The target is the DNA repair protein RadC from Alcaligenaceae, possibly a single domain of it.

Target sequence: MNRPAVVRDFCISLLSHEVVEKCLLLLVNTRHQLIHHEEASRGTLNQTAVYPREIAATALRHNAWGVILAHNHPSGLAQPSLADIQLTQQLRRGLALLDIRLVDHIIVAGATAISLAELGKL

Starting nanobody, numbered sequentially along the chain: EVQLQASGGGFVQPGGSLRLSCAASGSSISTYIMGWFRQAPGKEREFVSAIDNDPSGNSYYADSVKGRFTISRDNSKNTVYLQMNSLRAEDTATYYCAPISLEASYDDPGYWGQGTQVTVSS

Here is the predicted structure of the unmutated complex.
């Protein structure tokens, strides 16, 4: 699997200057090319901010094969919190029941980004 | 599979302008979010700009080029453009175009092709 270096930098372009937590949904086709993105939530990212049903509905409207989550840490520290990891794993399980693949979760902090998939935390 | 050819590079003095083109063949790019990237000698390849696939869609820029570069697309010509104004010596690089995708790795030479050289010097 190719590393998501290009998608990481795109996420940085979208999120690096945000002063509040903001979560984006990125949609990919079967060739893993980005076909759509939109804001999923603002404010603290948690289970009340994003729902598998709503993500799946968006994915189906765009005929997406899979989804990527991206959010920023205004603190400047890219390291995922335990809450980030738990939310990601819950969303992946919920989306899988609907045949939607959660491909990755990208965390942006300033000019840096990390991939939870690369960290083995999906 | 889409084949991409970047062109329009050249030598220019600081403060000058160039317009790059990225012509696609093999398949349509109308559904892809497209990007421009660059690599200076001895440096890593970096993100420059991206454009949504919607005909009136948004454009995104790295901080280093914001306000000076403008990305655009013409889906009827299957082509993406980068208008570069107020060029500086640090803009000297080989410029590449590509879809935003998980498959894109900055160190995969088969993905990127040859690009087009831009040299800014007095």
């Amino acid at each position: 699997m190719n590393r998501p270096a290009v998608v990481r930098d795109f996420c940085i372009s979208l999120l690096s200057h945000e002063v509040v937590e903001k979560c984006l949904l990125l949609l990919v086709n079967t060739r893993h090319q980005l076909i759509h993105h939109e804001e999923a939530s603002r404010g603290t990212l948690n289970q009340t901010a994003v729902y598998p049903r709503e993500i799946a509905a968006t994915a189906l409207r765009h005929n997406a094969w899979g989804v990527i989550l991206a959010h920023n840490h205004p603190s400047g520290l890219a390291q995922p919190s335990l809450a980030d990891i738990q939310l990601t794993q819950q969303l992946r399980r919920g989306l899988a029941l609907l045949d939607i693949r959660l491909v990755d979760h990208i965390i942006v902090a300033g000019a840096t980004a990390i991939s939870l998939a690369e960290l083995g935390k999906l | 599979e889409v084949q991409l050819q970047a062109s329009g590079g050249g030598f220019v003095q600081p403060g000058g302008s160039l317009r790059l083109s990225c012509a696609a063949s093999g398949s349509s790019i109308s559904t892809y979010i497209m990007g421009w990237f660059r690599q200076a000698p001895g440096k890593e390849r970096e993100f420059v700009s991206a454009i949504d696939n919607d005909p009136s869609g948004n454009s995104y820029y790295a901080d280093s080029v914001k306000g000076r570069f403008t990305i655009s697309r013409d889906n009827s010509k299957n082509t993406v453009y980068l208008q570069m104004n107020s060029l500086r010596a640090e803009d000297t690089a080989t410029y590449y175009c590509a879809p935003i995708s998980l498959e894109a790795s900055y160190d995969d030479p088969g993905y990127w092709g040859q690009g087009t050289q831009v040299t800014v010097s007095s």

All structures and binding changes here are computational predictions, not laboratory measurements.

Problem. Explain what p.Pro99Arg/p.Ile100Glu/p.Tyr106Arg does to the nanobody's predicted binding.

Solution. It severely impairs predicted binding, so the starting design remains the template, the design each round builds on. In the template's CDR3, Pro99 grazes target Gln33, Ile100 nestles against target Val6, Val7, Phe10 and Leu34, and Tyr106 touches target Val6 and hydrogen-bonds to Asp9. The variant cannot be placed reliably. Charges probably suit this largely hydrophobic surface poorly, but no single mutation can be blamed.

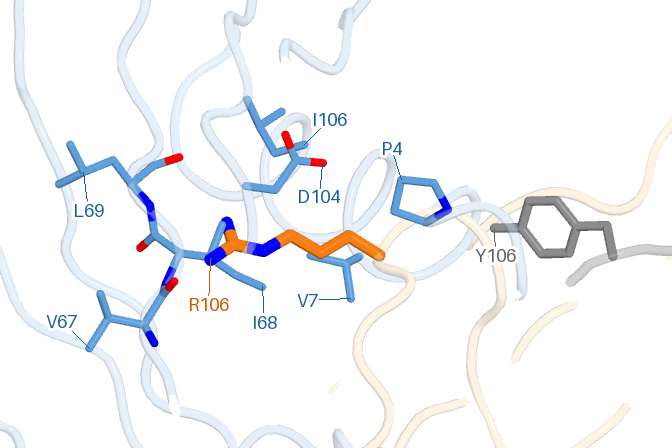
The p.Tyr106Arg site, with the variant laid onto the starting pose, shows the old side chain in gray, the new in orange and target residues, including Pro4, Val7 and Ile68, in blue. These views use one predicted model apiece and draw its polar contacts as dashes; only those that persist from model to model count as bonds in the text.

Problem. If built, would the p.Ala104Leu variant be expected to outbind the template?

Solution. Probably not; they would be even, and the template stays. Either CDR3 side chain rests against target Val6, so extra bulk apparently adds little.

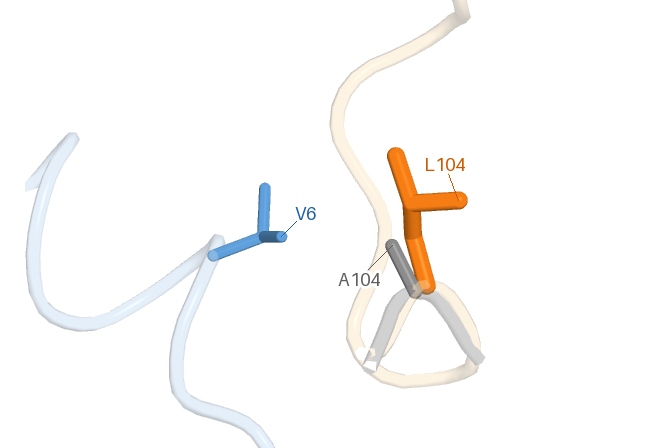
The p.Ala104Leu site is shown with target Val6.

Problem. Is any binding benefit predicted from p.Asp54Ile?

Solution. Yes, a predicted benefit, and this variant becomes the template. Neither residue at this CDR2 position keeps in contact with the target, so the contacts do not explain the gain.

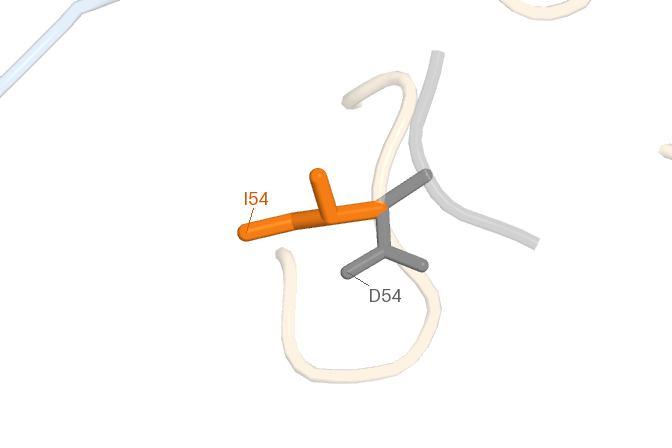
The p.Asp54Ile site is shown, with no target residue close enough to draw.

Problem. Does p.Pro99Gln make the modelled nanobody stickier to RadC?

Solution. No, it is predicted to be less sticky, and Pro99 stays. Both residues only brush target Gln33, but the nanobody's neighbouring Ile100 loses target Val6. Proline's rigid ring may help hold CDR3 in position.

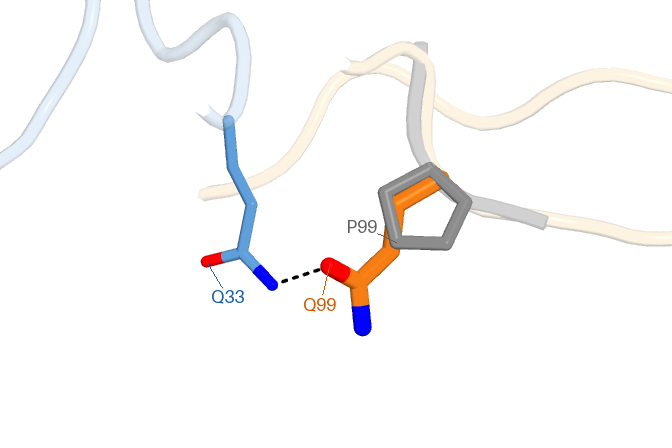
The p.Pro99Gln site is shown with target Gln33.

Problem. Briefly, how does p.Leu102Tyr fare against the template in predicted binding?

Solution. It fares better and is carried forward. Leu102, in CDR3, lies against target Val7, His32, Ile68 and Val103. Tyrosine gives up the packing against His32 but keeps the rest, along with a backbone hydrogen bond to His32, and adds contact and a hydrogen bond with target Asp104. A hydrophobic ring with a polar tip plausibly suits a greasy patch edged by an acid.

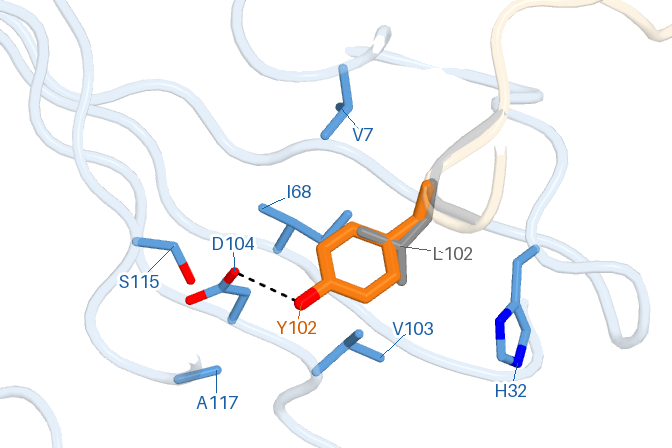
The p.Leu102Tyr site is shown with target Val7, His32, Ile68, Val103 and Asp104.

Problem. True or false: p.Asp107Met strengthens predicted binding.

Solution. False; predicted binding is essentially unchanged, and the template stays. Asp107 in CDR3 has no lasting target contact, and methionine only skims target Asn2, probably too lightly to matter.

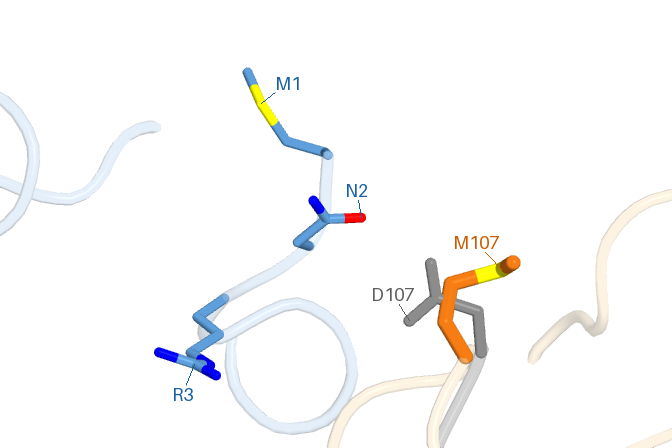
The p.Asp107Met site is shown with target Met1, Asn2 and Arg3.

Problem. Explain what p.Glu103Asp does to predicted binding.

Solution. It leaves it about the same and is not adopted in this round. Glu103 in CDR3 touches and hydrogen-bonds to target His32, whereas the shorter aspartate only grazes target Arg31 and His32. Elsewhere, nanobody Ile100 gains target Val7 while other contacts slip, including nanobody Tyr32's hydrogen bond to target Gln33. Glutamate's bond appears dispensable.

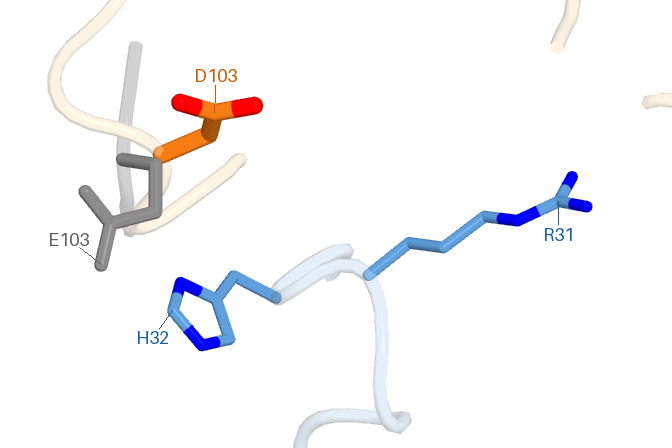
The p.Glu103Asp site is shown with target Arg31 and His32.

Problem. Would p.Ala104Ser be expected to beat the template at binding RadC?

Solution. Probably not; they would be level, so alanine stays. Serine meets target Val6 as alanine and leucine do, suggesting that this position tolerates differences in size and polarity.

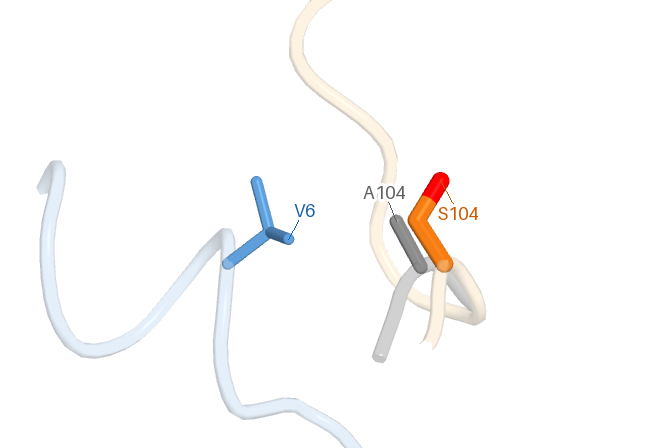
The p.Ala104Ser site is shown with target Val6.

Problem. Does p.Asn53Phe bring any predicted binding benefit?

Solution. None. It is a major predicted liability and is discarded. Asn53 in CDR2 hydrogen-bonds to the backbone of target Ile35, in a strand. Phenylalanine leans on target Ile35 and His36 but cannot make that bond, and nanobody Tyr32 also loses its bond to target Gln33. The exposed strand backbone seems to prefer a polar partner to a bulky ring.

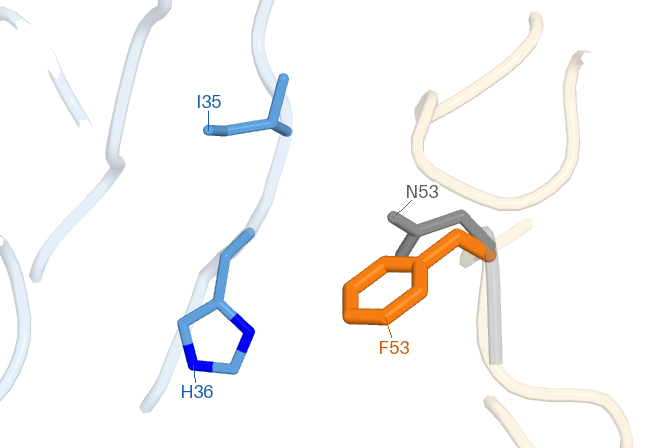
The p.Asn53Phe site is shown with target Ile35 and His36.

Problem. Is the nanobody predicted to be stickier with p.Ile100Asn?

Solution. No, less sticky, so Ile100 stays. Asparagine retains contact with target Phe10 and Leu34 and the backbone hydrogen bond to Leu34, but loses target Val6. A polar amide is probably a poor match for these hydrophobic neighbours.

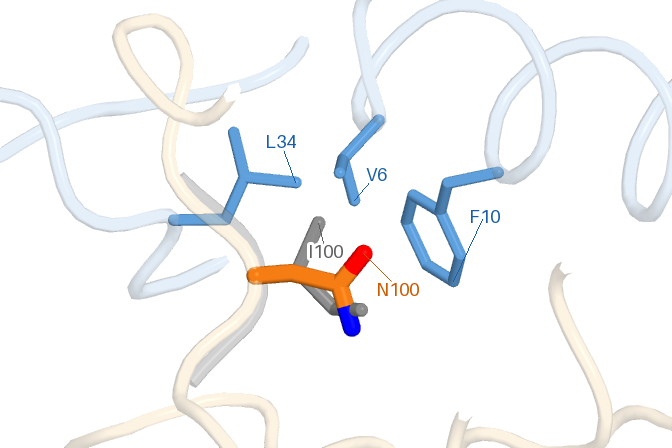
The p.Ile100Asn site is shown with target Val6, Phe10 and Leu34.

Problem. How does p.Ile33Ser compare with the template in predicted binding?

Solution. It fares far worse and is dropped. Ile33 in CDR1 sits against target Phe10, Leu34 and His36. Serine keeps contact and backbone pairing with Leu34 and adds hydrogen bonds to the backbone of target Leu34 and Ile35, but loses Phe10 and His36 as surrounding contacts rearrange. The new bonds apparently cannot replace the hydrophobic bulk.

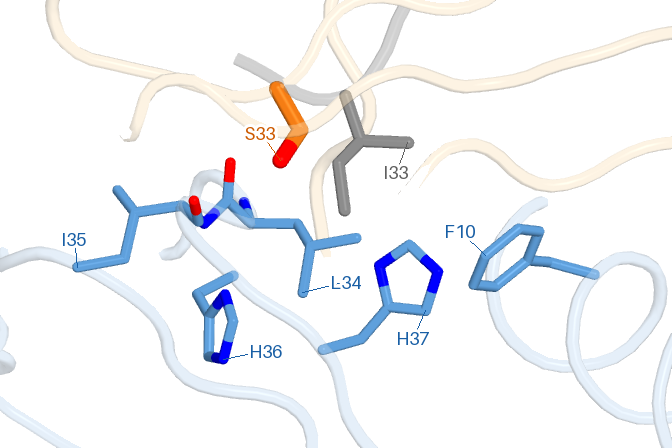
The p.Ile33Ser site is shown with target Phe10 and Leu34 through His37.

Problem. True or false: p.Tyr32Ile/p.Glu103Asp/p.Pro109Glu strengthens predicted binding.

Solution. True, predicted binding improves, and all three mutations enter the template. In CDR1, Ile32 still touches target Gln33 without tyrosine's hydrogen bond, and neighbouring Ile33 gains target Ile35. In CDR3, Asp103 holds target His32 as glutamate did and adds a backbone hydrogen bond to target Arg3. Glu109, like proline, has no lasting target contact. Since p.Glu103Asp alone was neutral, the gain probably needs at least one of the other mutations, but the credit cannot be divided.

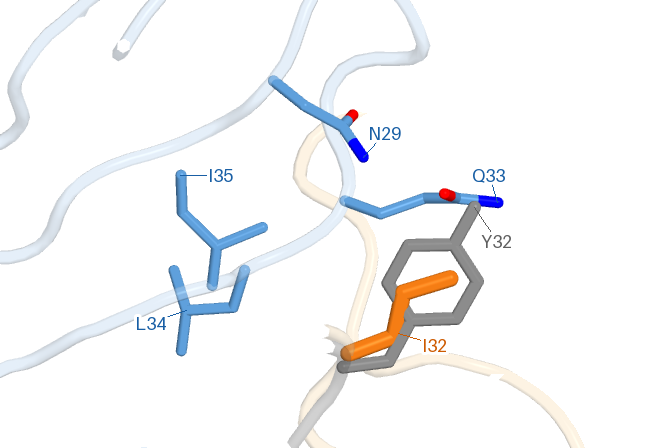
The p.Tyr32Ile site is shown with target Asn29, Gln33, Leu34 and Ile35.

Problem. Explain how p.Asp103Ser affects predicted binding.

Solution. It leaves it essentially unchanged, and Asp103 stays. Serine still touches and hydrogen-bonds to target His32 but loses the bond to Arg3. Nearby contacts trade off, with nanobody Ser105 and Tyr106 engaging target Pro4 while Tyr102 releases it. A negative charge seems unnecessary here.

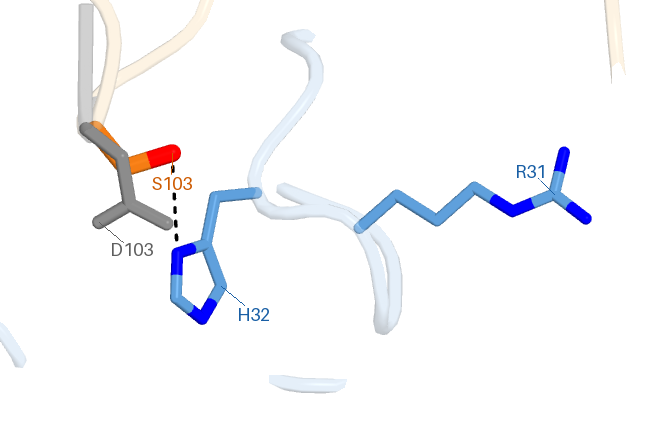
The p.Asp103Ser site is shown with target Arg31 and His32.

Problem. Would a p.Ser101Thr variant be expected to outbind the template?

Solution. Probably not; they would be even, and serine is kept. Ser101 in CDR3 hydrogen-bonds to the backbone of target His32 and touches Gln33. Threonine instead rests against His32, apparently a fair exchange.

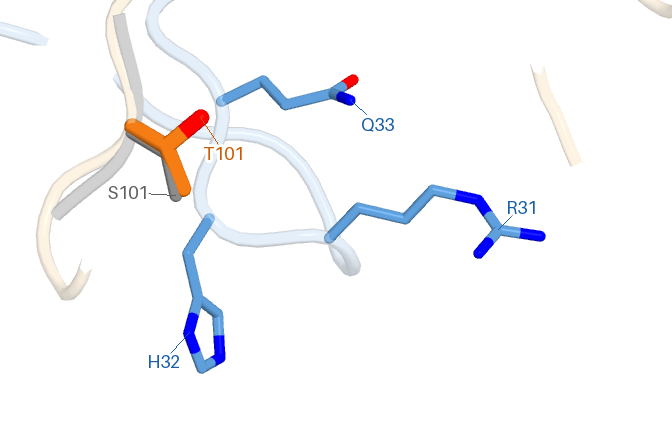
The p.Ser101Thr site is shown with target Arg31, His32 and Gln33.

Problem. Is there any predicted benefit from p.Ile33Thr/p.Asn53Gly/p.Gly57Ser?

Solution. None. The set is a predicted liability and is discarded. Thr33 keeps target Leu34 but loses Phe10, Ile35 and His36, and Gly53 gives up the hydrogen bond to target Ile35. CDR2 position 57 stays clear of the target either way. The losses echo the single mutations at positions 33 and 53, though this round cannot apportion blame.

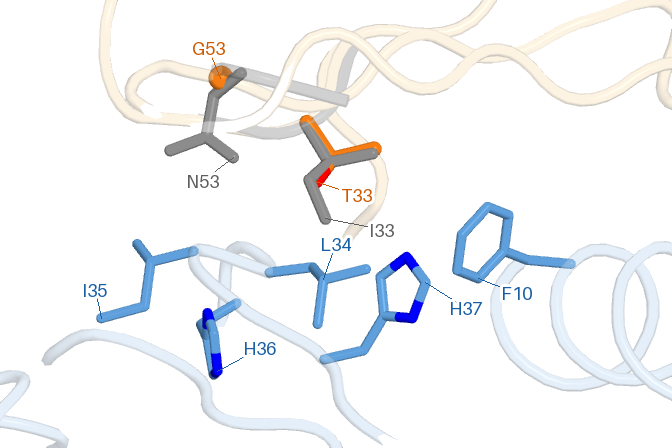
The p.Ile33Thr/p.Asn53Gly sites are shown with target Phe10 and Leu34 through His37.

Problem. Does p.Ser105Asp make the modelled nanobody stickier?

Solution. No, it is predicted to be about equally sticky, so the template stands. Ser105 in CDR3 brushes target Asn2, Arg3 and Ala5, while aspartate forms a salt bridge with Arg3. On a terminal loop that may be mobile and exposed to water, such a bridge could be worth little.

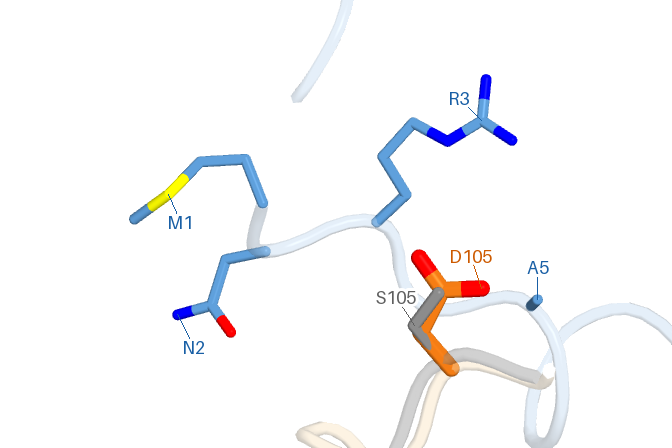
The p.Ser105Asp site is shown with target Met1, Asn2, Arg3 and Ala5.

Problem. How does p.Ile100Leu/p.Tyr102Trp/p.Ser105Thr fare against the template in predicted binding?

Solution. It fares worse and is not kept. Leu100 preserves isoleucine's contacts, and Thr105 remains only lightly engaged. Trp102 gains packing against target His32 but loses target Pro4, Val7 and the hydrogen bond to Asp104. That makes tryptophan a plausible cause, although it is not tested alone.

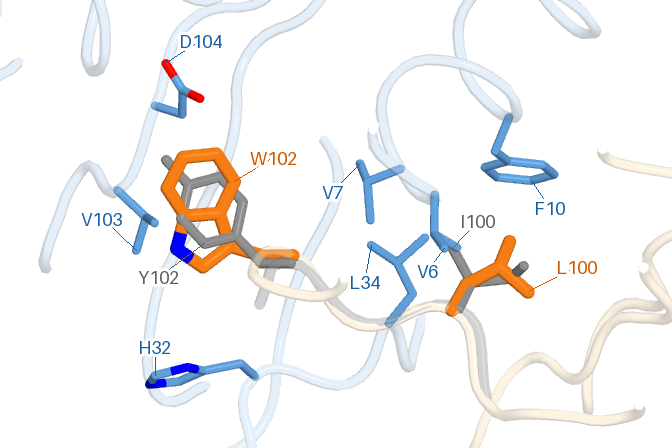
The p.Ile100Leu/p.Tyr102Trp sites are shown with target Val6, Val7, Phe10, His32, Leu34, Val103 and Asp104.

The best design overall carries p.Tyr32Ile/p.Asp54Ile/p.Leu102Tyr/p.Glu103Asp/p.Pro109Glu. It has a confidently modelled interface and is predicted to bind far better than the starting nanobody.

Final sequence: EVQLQASGGGFVQPGGSLRLSCAASGSSISTIIMGWFRQAPGKEREFVSAIDNIPSGNSYYADSVKGRFTISRDNSKNTVYLQMNSLRAEDTATYYCAPISYDASYDDEGYWGQGTQVTVSS

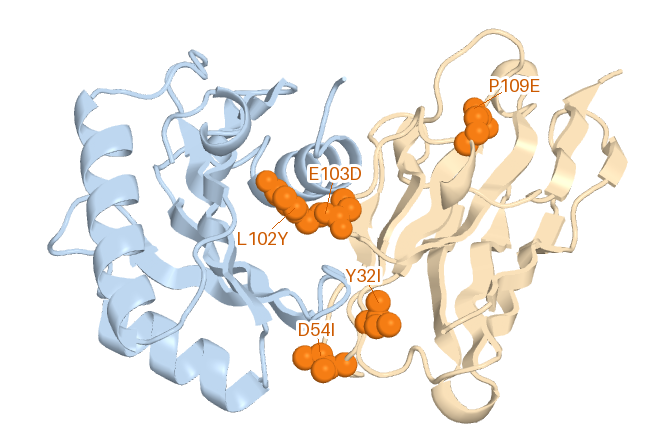
The final complex is shown with the target in pale blue, the nanobody in pale orange and side chains that differ from the start as orange spheres.

Against RadC, the predictions favor hydrophobic side chains at nanobody positions 33 and 100, with isoleucine serving at both to cover target Phe10 and Leu34 while the backbone pairs with Leu34. They favor asparagine at nanobody position 53 for the backbone of target Ile35, proline at 99, and tyrosine at 102 to span the hydrophobic patch and reach target Asp104. Nanobody Phe37, Phe47, Tyr60, Tyr106 and Trp112 cover the target helix from Val6 to Leu14, though none is tested alone. Isoleucine at 54 is favored for reasons the contacts do not reveal, while Ile32 and Glu109 are supported only in combination with Asp103.

Nanobody positions 101, 103, 104, 105 and 107 tolerate the single substitutions tried, with no predicted gain. The predictions disfavor small or polar replacements for Ile33, polar or charged ones for Ile100, a bulky ring at 53, loss of Pro99 and, less certainly, tryptophan at 102.